Interviewer: The target is an HTH marR-type domain-containing protein: MPRDRRADDPAALQEALAGFVRAFGLHQPETTPCGQQISVSEAHALGELAQEGELRQVELTRRLRLQKSTVSRLVTQLSARGWVERAPAPDDGRGVVLRLTPSGRRAAQNLAQARRERFSQLLEAIPAHERAGVLHALDVMVEALDE

The starting minibinder is: SIYIIDYIYYYSTLFQINKLAFKAAKKDKKNAEENTKYLISKSDQYMSELKELKKEADEDDKKDIDEVLKKFSSLKKDMEEYLQ

The two are predicted to dock like this:
């Protein structure tokens, strides 16, 4: 039986956040909800590289919060799709510098457009006067998790 | 596989959500016992789901799954100690 949710109830916060993650399909096992055939982990990696221009593989690994070998396999997949290229780090012969290919930048742009369309629909479901409050609350929660 | 990596990412996110909720539950002492028991139940649910996922994973993905399982197990232990 669902409880009446109070704004000060930590269990209600957990349920709301977990429910949003599931409804949005952020971590679905088969297909990203972004409207293209791009997995969620692929989309995250493309976004990080598009924003930063290039990243050492160590830094991408840290941002994705996965094991080094798992990120290496993900990068191999993105390279096989023609989206990412690897190069040796300039001052570290054991490091890898990653960047988007022209095709990868286009894939990242298509993903960004699909996300804008999806998040625009989500925003329209939120009353206009509440939108700034939602964004602020998310910022606060992100800061709390980074501690 | 790539789809298993997305599930690992998903459960890592749920772990962070449960950790945040537990921090908040400790501050609301009136409902702390009820809220903490609920979070233990959700942690148990997620650990069970991760163990099923592990059966389909290759050895490298199993290591990532095990790291998430350890995080949930440690959080659950902290929550159980809080209730004592």
């Amino acid at each position: 039986m669902p409880r009446d949710r109070r704004a000060d109830d930590p269990a209600a916060l957990q349920e709301a956040l977990a429910g949003f993650v599931r409804a949005f399909g952020l971590h679905q096992p088969e297909t990203t909800p972004c409207g293209q055939q791009i997995s969620v982990s692929e989309a995250h990696a493309l976004g990080e590289l598009a924003q930063e221009g290039e990243l050492r593989q160590v830094e991408l690994t840290r941002r994705l919060r996965l094991q080094k070998s798992t990120v290496s396999r993900l990068v191999t997949q993105l390279s096989a799709r023609g989206w990412v290229e690897r190069a040796p780090a300039p001052d570290d012969g054991r490091g890898v510098v990653l960047r988007l290919t022209p095709s990868g930048r286009r894939a990242a742009q298509n993903l960004a457009q699909a996300r804008r369309e999806r998040f625009s629909q989500l925003l329209e479901a939120i009353p206009a006067h509440e939108r700034a409050g939602v964004l602020h609350a998310l910022d606060v929660m992100v800061e709390a998790l980074d501690e | 596989s790539i789809y298993i990596i997305d599930y690992i990412y998903y459960y890592s996110t749920l772990f962070q959500i449960n950790k945040l909720a537990f921090k908040a539950a400790k501050k609301d002492k009136k409902n702390a016992e009820e809220n903490t028991k609920y979070l233990i139940s959700k942690s148990d649910q997620y650990m069970s789901e991760l163990k099923e996922l592990k059966k389909e994973a290759d050895e490298d993905d199993k290591k990532d799954i095990d790291e998430v399982l350890k995080k949930f197990s440690s959080l659950k232990k902290d929550m159980e100690e809080y209730l004592q």

Every structure and binding effect here is computed rather than measured.

Following I2N, how does the binder compare with the starting sequence?

Designer: It is predicted to bind comparably, so the parent sequence, our best so far, stays. Isoleucine in the binder's first helix rests against target E42 and Q77, while asparagine only grazes Q77. That packing seems dispensable.

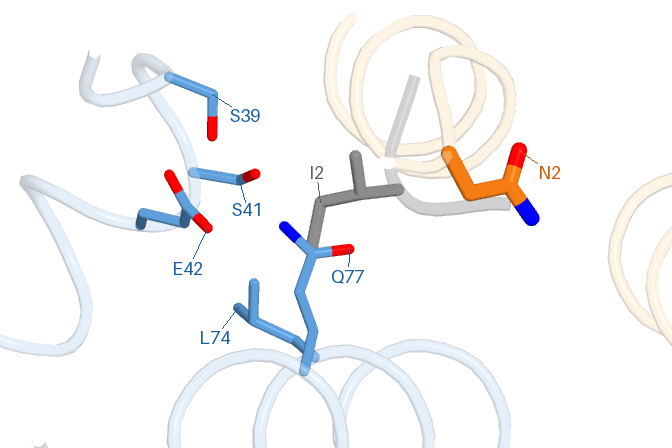
Binder I2N near target E42 and Q77, with the old side chain gray, the new one orange and target residues blue. In every panel, a dashed line is a polar contact in that particular model; the text counts only contacts that most of the models share.

Interviewer: What affinity change is expected for D60E?

Designer: None to speak of, and D60 stays. Either acid in the third helix lies against target R73 and forms a salt bridge, so extra length apparently adds little.

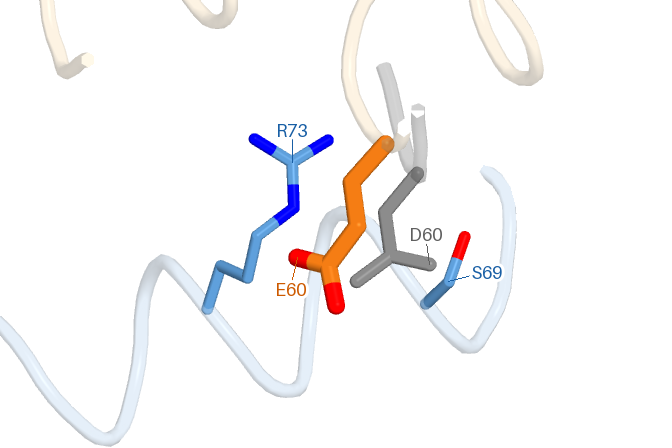
Binder D60E beside target S69 and R73.

Interviewer: Does A25V with Y38F retain, exceed or fall short of the parent sequence's binding?

Designer: It exceeds it in the prediction, and both carry forward. Valine keeps the first helix's contact with target P10. In the second helix, phenylalanine gives up a hydrogen bond to target E15 but packs against Q14 as well as A11 and E15. Better nonpolar packing may explain the gain, though neither substitution can take sole credit.

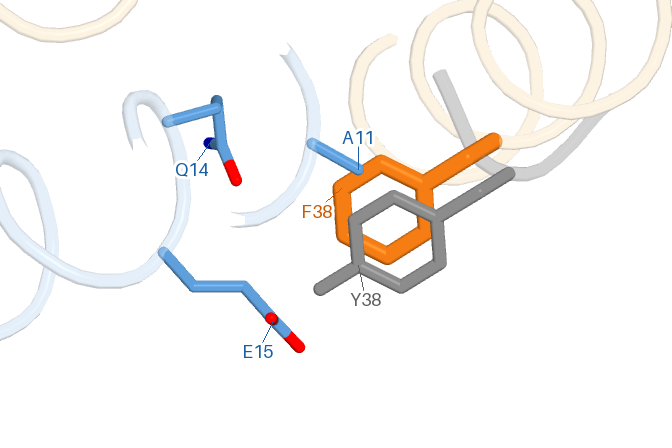
Binder Y38F with target A11, Q14 and E15.

Interviewer: Would I17N be worth keeping?

Designer: No, predicted binding declines sharply. The first-helix isoleucine sits against target Q14 and L17; with asparagine, the binder cannot be placed reliably. A polar amide probably cannot replace that hydrophobic packing.

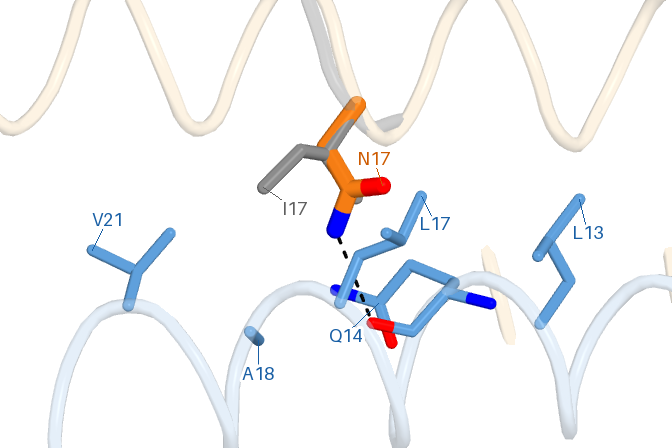
Binder I17N amid target L13, Q14, L17, A18 and V21.

Interviewer: Is L20I with D28S tolerated without loss of affinity?

Designer: No, predicted affinity is lost. In the first helix, residue 20 still meets target M141 and L145, while residue 28 goes from brushing target D8 to brushing P10. Binder F38 loses target Q14, and binder I5 gains target T70. These shifts don't single out either substitution.

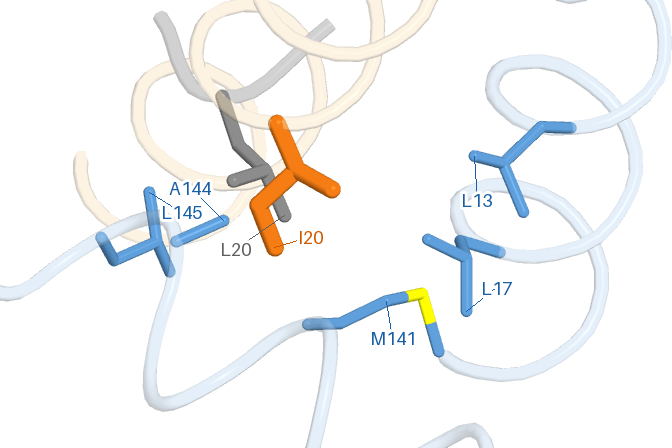
Binder L20I near target L13, M141 and L145.

Interviewer: With K42F and E67S, how does the design compare with the parent sequence?

Designer: It is predicted to bind worse. The second helix's new phenylalanine lies against target Q14 and E15, while binder F38 loses both, suggesting the rings compete for one surface. The third helix's serine adds a hydrogen bond to target Q67, but the pair is dropped.

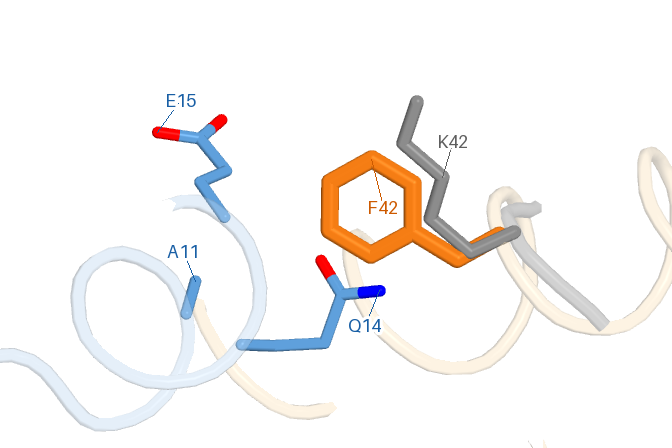
Binder K42F with target A11, Q14 and E15.

Interviewer: What is the expected affinity change for S1A with F38D?

Designer: A decrease. The binder's first residue hardly reaches the target either way. Aspartate loses the ring's packing on target A11, Q14 and E15, and binder N35 loses target P10. Putting a short acid near E15 is the likelier cause, though it isn't isolated.

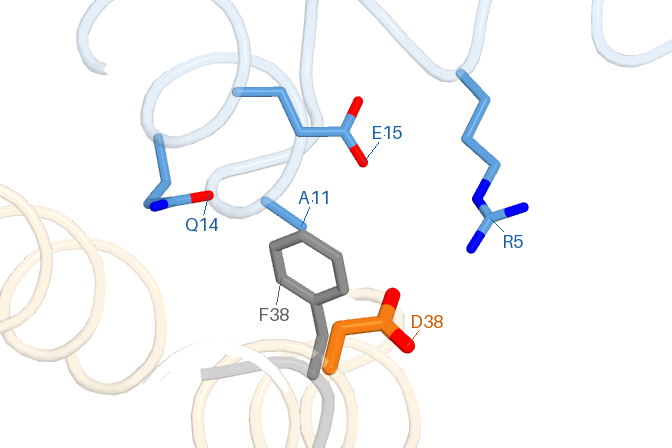
Binder F38D near target R5, A11, Q14 and E15.

Interviewer: Does L20I alone match, exceed or fall short of the parent sequence?

Designer: Its predicted binding falls short, so leucine stays. Isoleucine keeps target L145 but loses M141. Both side chains are hydrophobic, so shape probably matters: isoleucine branches nearer the backbone and may fit this patch less well.

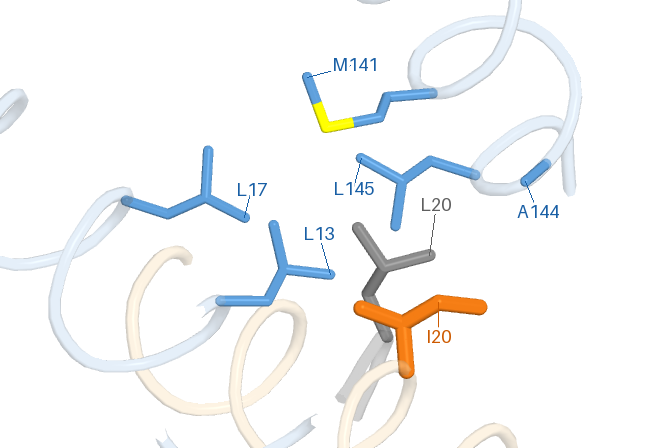
Binder L20I beside target M141, A144 and L145.

Interviewer: Would I2K with D6E be worth adopting?

Designer: Not especially; predicted binding barely changes, and neither is kept. Lysine retains target Q77 but loses E42. Glutamate, also in the first helix, preserves hydrogen bonds to target S39 and S41 and adds one to V40's backbone. Either acid seems to suit this polar site.

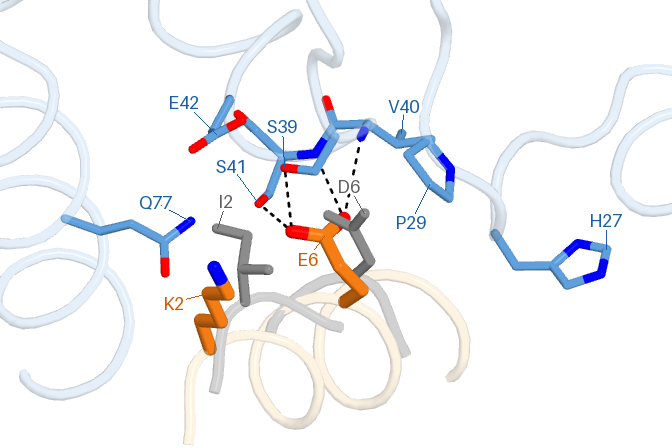
Binder D6E and I2K with target S39, V40, S41, E42 and Q77.

Interviewer: Are A21Y and D58E tolerated together?

Designer: No, predicted affinity falls steeply, and no dependable bound arrangement emerges. Binder A21, in the first helix, lightly touches target P10 and Q14, while the binder's loop residue D58 has no consistent contact. Tyrosine may be too bulky for that gap, but the pair leaves the cause uncertain.

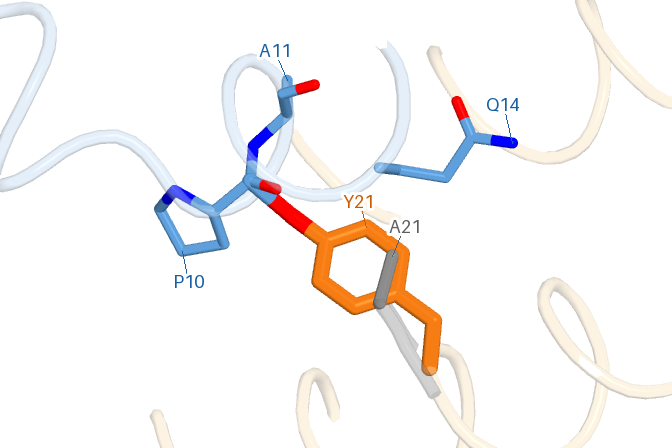
Binder A21Y near target P10, A11 and Q14.

Interviewer: Following D61L, how does binding compare with the parent sequence?

Designer: It is predicted to be better, and L61 carries forward. This third-helix position gives up a salt bridge to target R73, and leucine only skims T70 and R73. Elsewhere, binder I5 gains packing on target S41 and T70, and binder D6 gains packing on target V40 but loses its hydrogen bond to S39. The binder may settle more favorably; leucine's own contacts don't explain the gain.

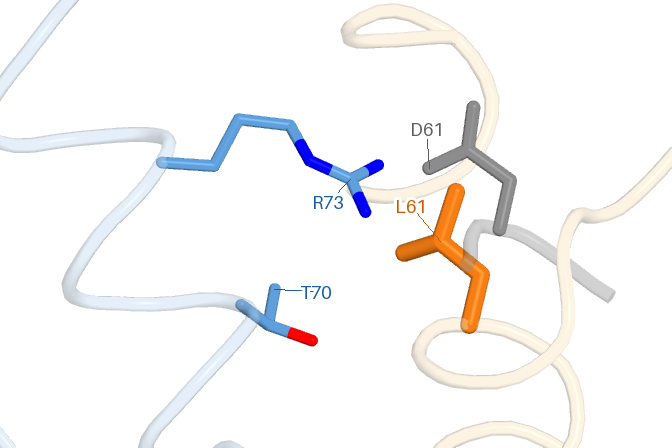
Binder D61L beside target T70 and R73.

Interviewer: What affinity change is expected from D6H with Y9E?

Designer: A large decrease. Histidine abandons the backbone hydrogen bonds to target V40 and S41 for H27 and Q28. Glutamate, a helical turn along, hydrogen-bonds to target S41 but lacks tyrosine's packing on V40 and L66 and its bond to L64's backbone. Either loss could be responsible.

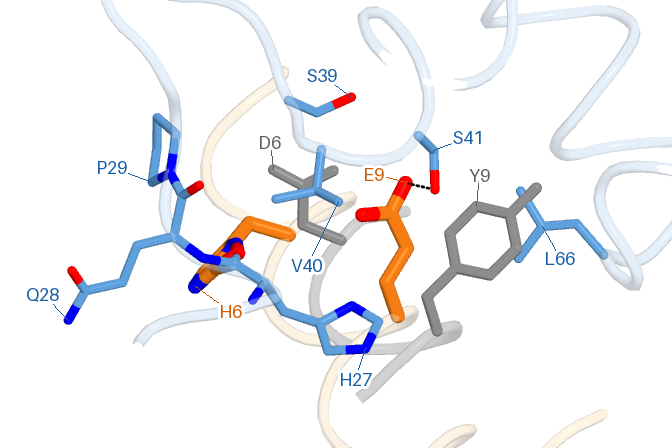
Binder D6H and Y9E with target H27, Q28, V40, S41 and L66.

Interviewer: Does I2N with D28I retain, exceed or fall short of the parent sequence's binding?

Designer: It is predicted to exceed it, and both are kept. Asparagine now hydrogen-bonds to target Q77. Isoleucine packs against target D8 and P10, where aspartate scarcely reached D8. Replacing an acid near another acid with a nonpolar group plausibly helps. I2N alone was neutral, but in an earlier parent sequence, so it may contribute here.

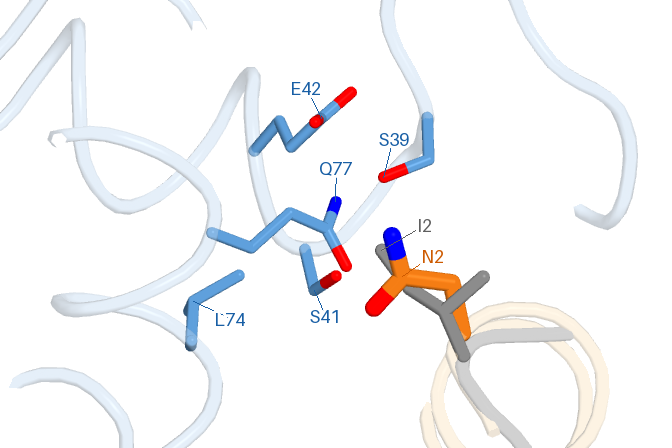
Binder I2N near target E42, L74 and Q77.

Interviewer: Would I28T with K37E be worth keeping?

Designer: No, modelled binding declines. The smaller, more polar threonine loses target D8 and only grazes P10, although binder K30 gains a salt bridge to D8. Second-helix residue 37 makes no lasting contact either way. Lost packing seems likelier, but the charge reversal could matter.

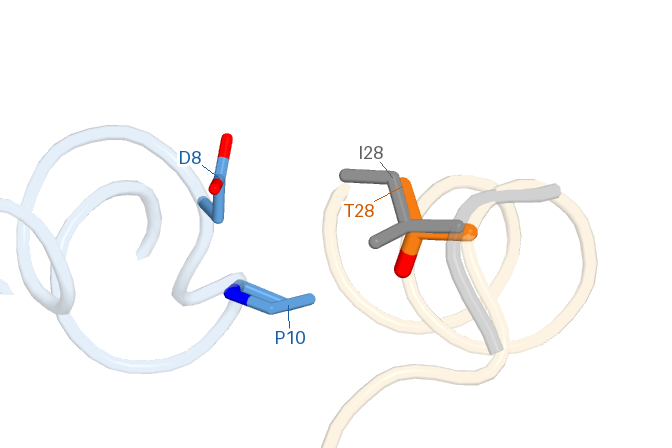
Binder I28T beside target D8 and P10.

Interviewer: Is N18M tolerated without loss of affinity?

Designer: No, much of the predicted affinity is lost. The first-helix asparagine hydrogen-bonds to target Q14. Methionine hardly touches it, and binder F38 loses Q14 too. The amide may hold that glutamine in position for its neighbors.

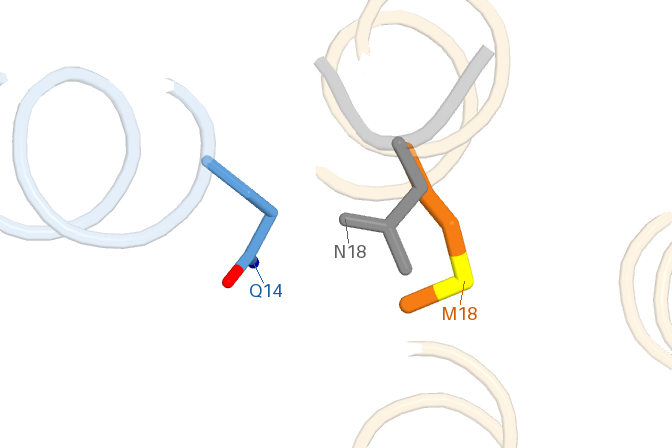
Binder N18M with target Q14.

Interviewer: After T13L, how does the design compare with the parent sequence?

Designer: It is predicted to bind worse, so threonine stays. Leucine in the first helix packs against target V21, which threonine only brushes. That added contact doesn't explain the decline.

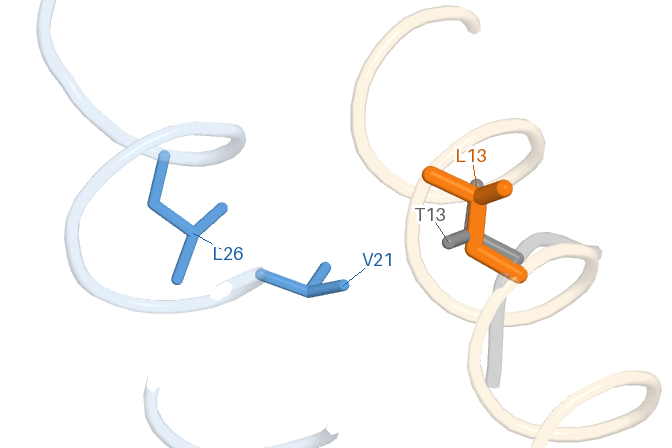
Binder T13L near target V21 and L26.

Interviewer: Which design is best overall?

Designer: The one carrying I2N, A25V, D28I, Y38F and D61L. It is predicted to bind far better than the start, with a confidently modelled interface: SNYIIDYIYYYSTLFQINKLAFKAVKKIKKNAEENTKFLISKSDQYMSELKELKKEADEDLKKDIDEVLKKFSSLKKDMEEYLQ

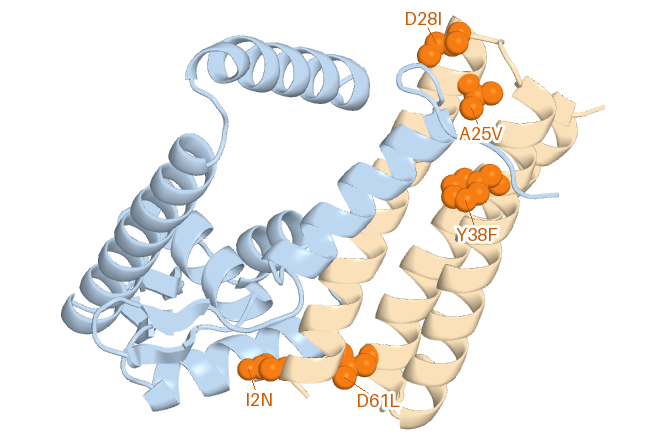
The final complex, with the target pale blue, the binder pale orange and side chains that differ from the start as orange spheres.

Interviewer: What does this target want from a binder?

Designer: The predictions favor well-fitted nonpolar side chains: binder I17 against target Q14 and L17, binder L20 against target L13 and M141, binder V25 and I28 around target P10, and binder F38 across target A11, Q14 and E15. They also prefer leucine to aspartate at binder position 61, near target T70.

For polar contacts, they favor an amide at binder position 18 for target Q14 and, judging from paired substitutions, an acid at binder position 6 for the target's V40 and S41 backbone, with binder Y9 packing alongside. Binder position 2 is more forgiving, and 60 accepts either acid.

They discourage asparagine at binder position 17, methionine at 18, isoleucine at 20 and leucine at 13. Less certainly, they discourage bulk at 21, an acid at 38 and a competing ring at 42.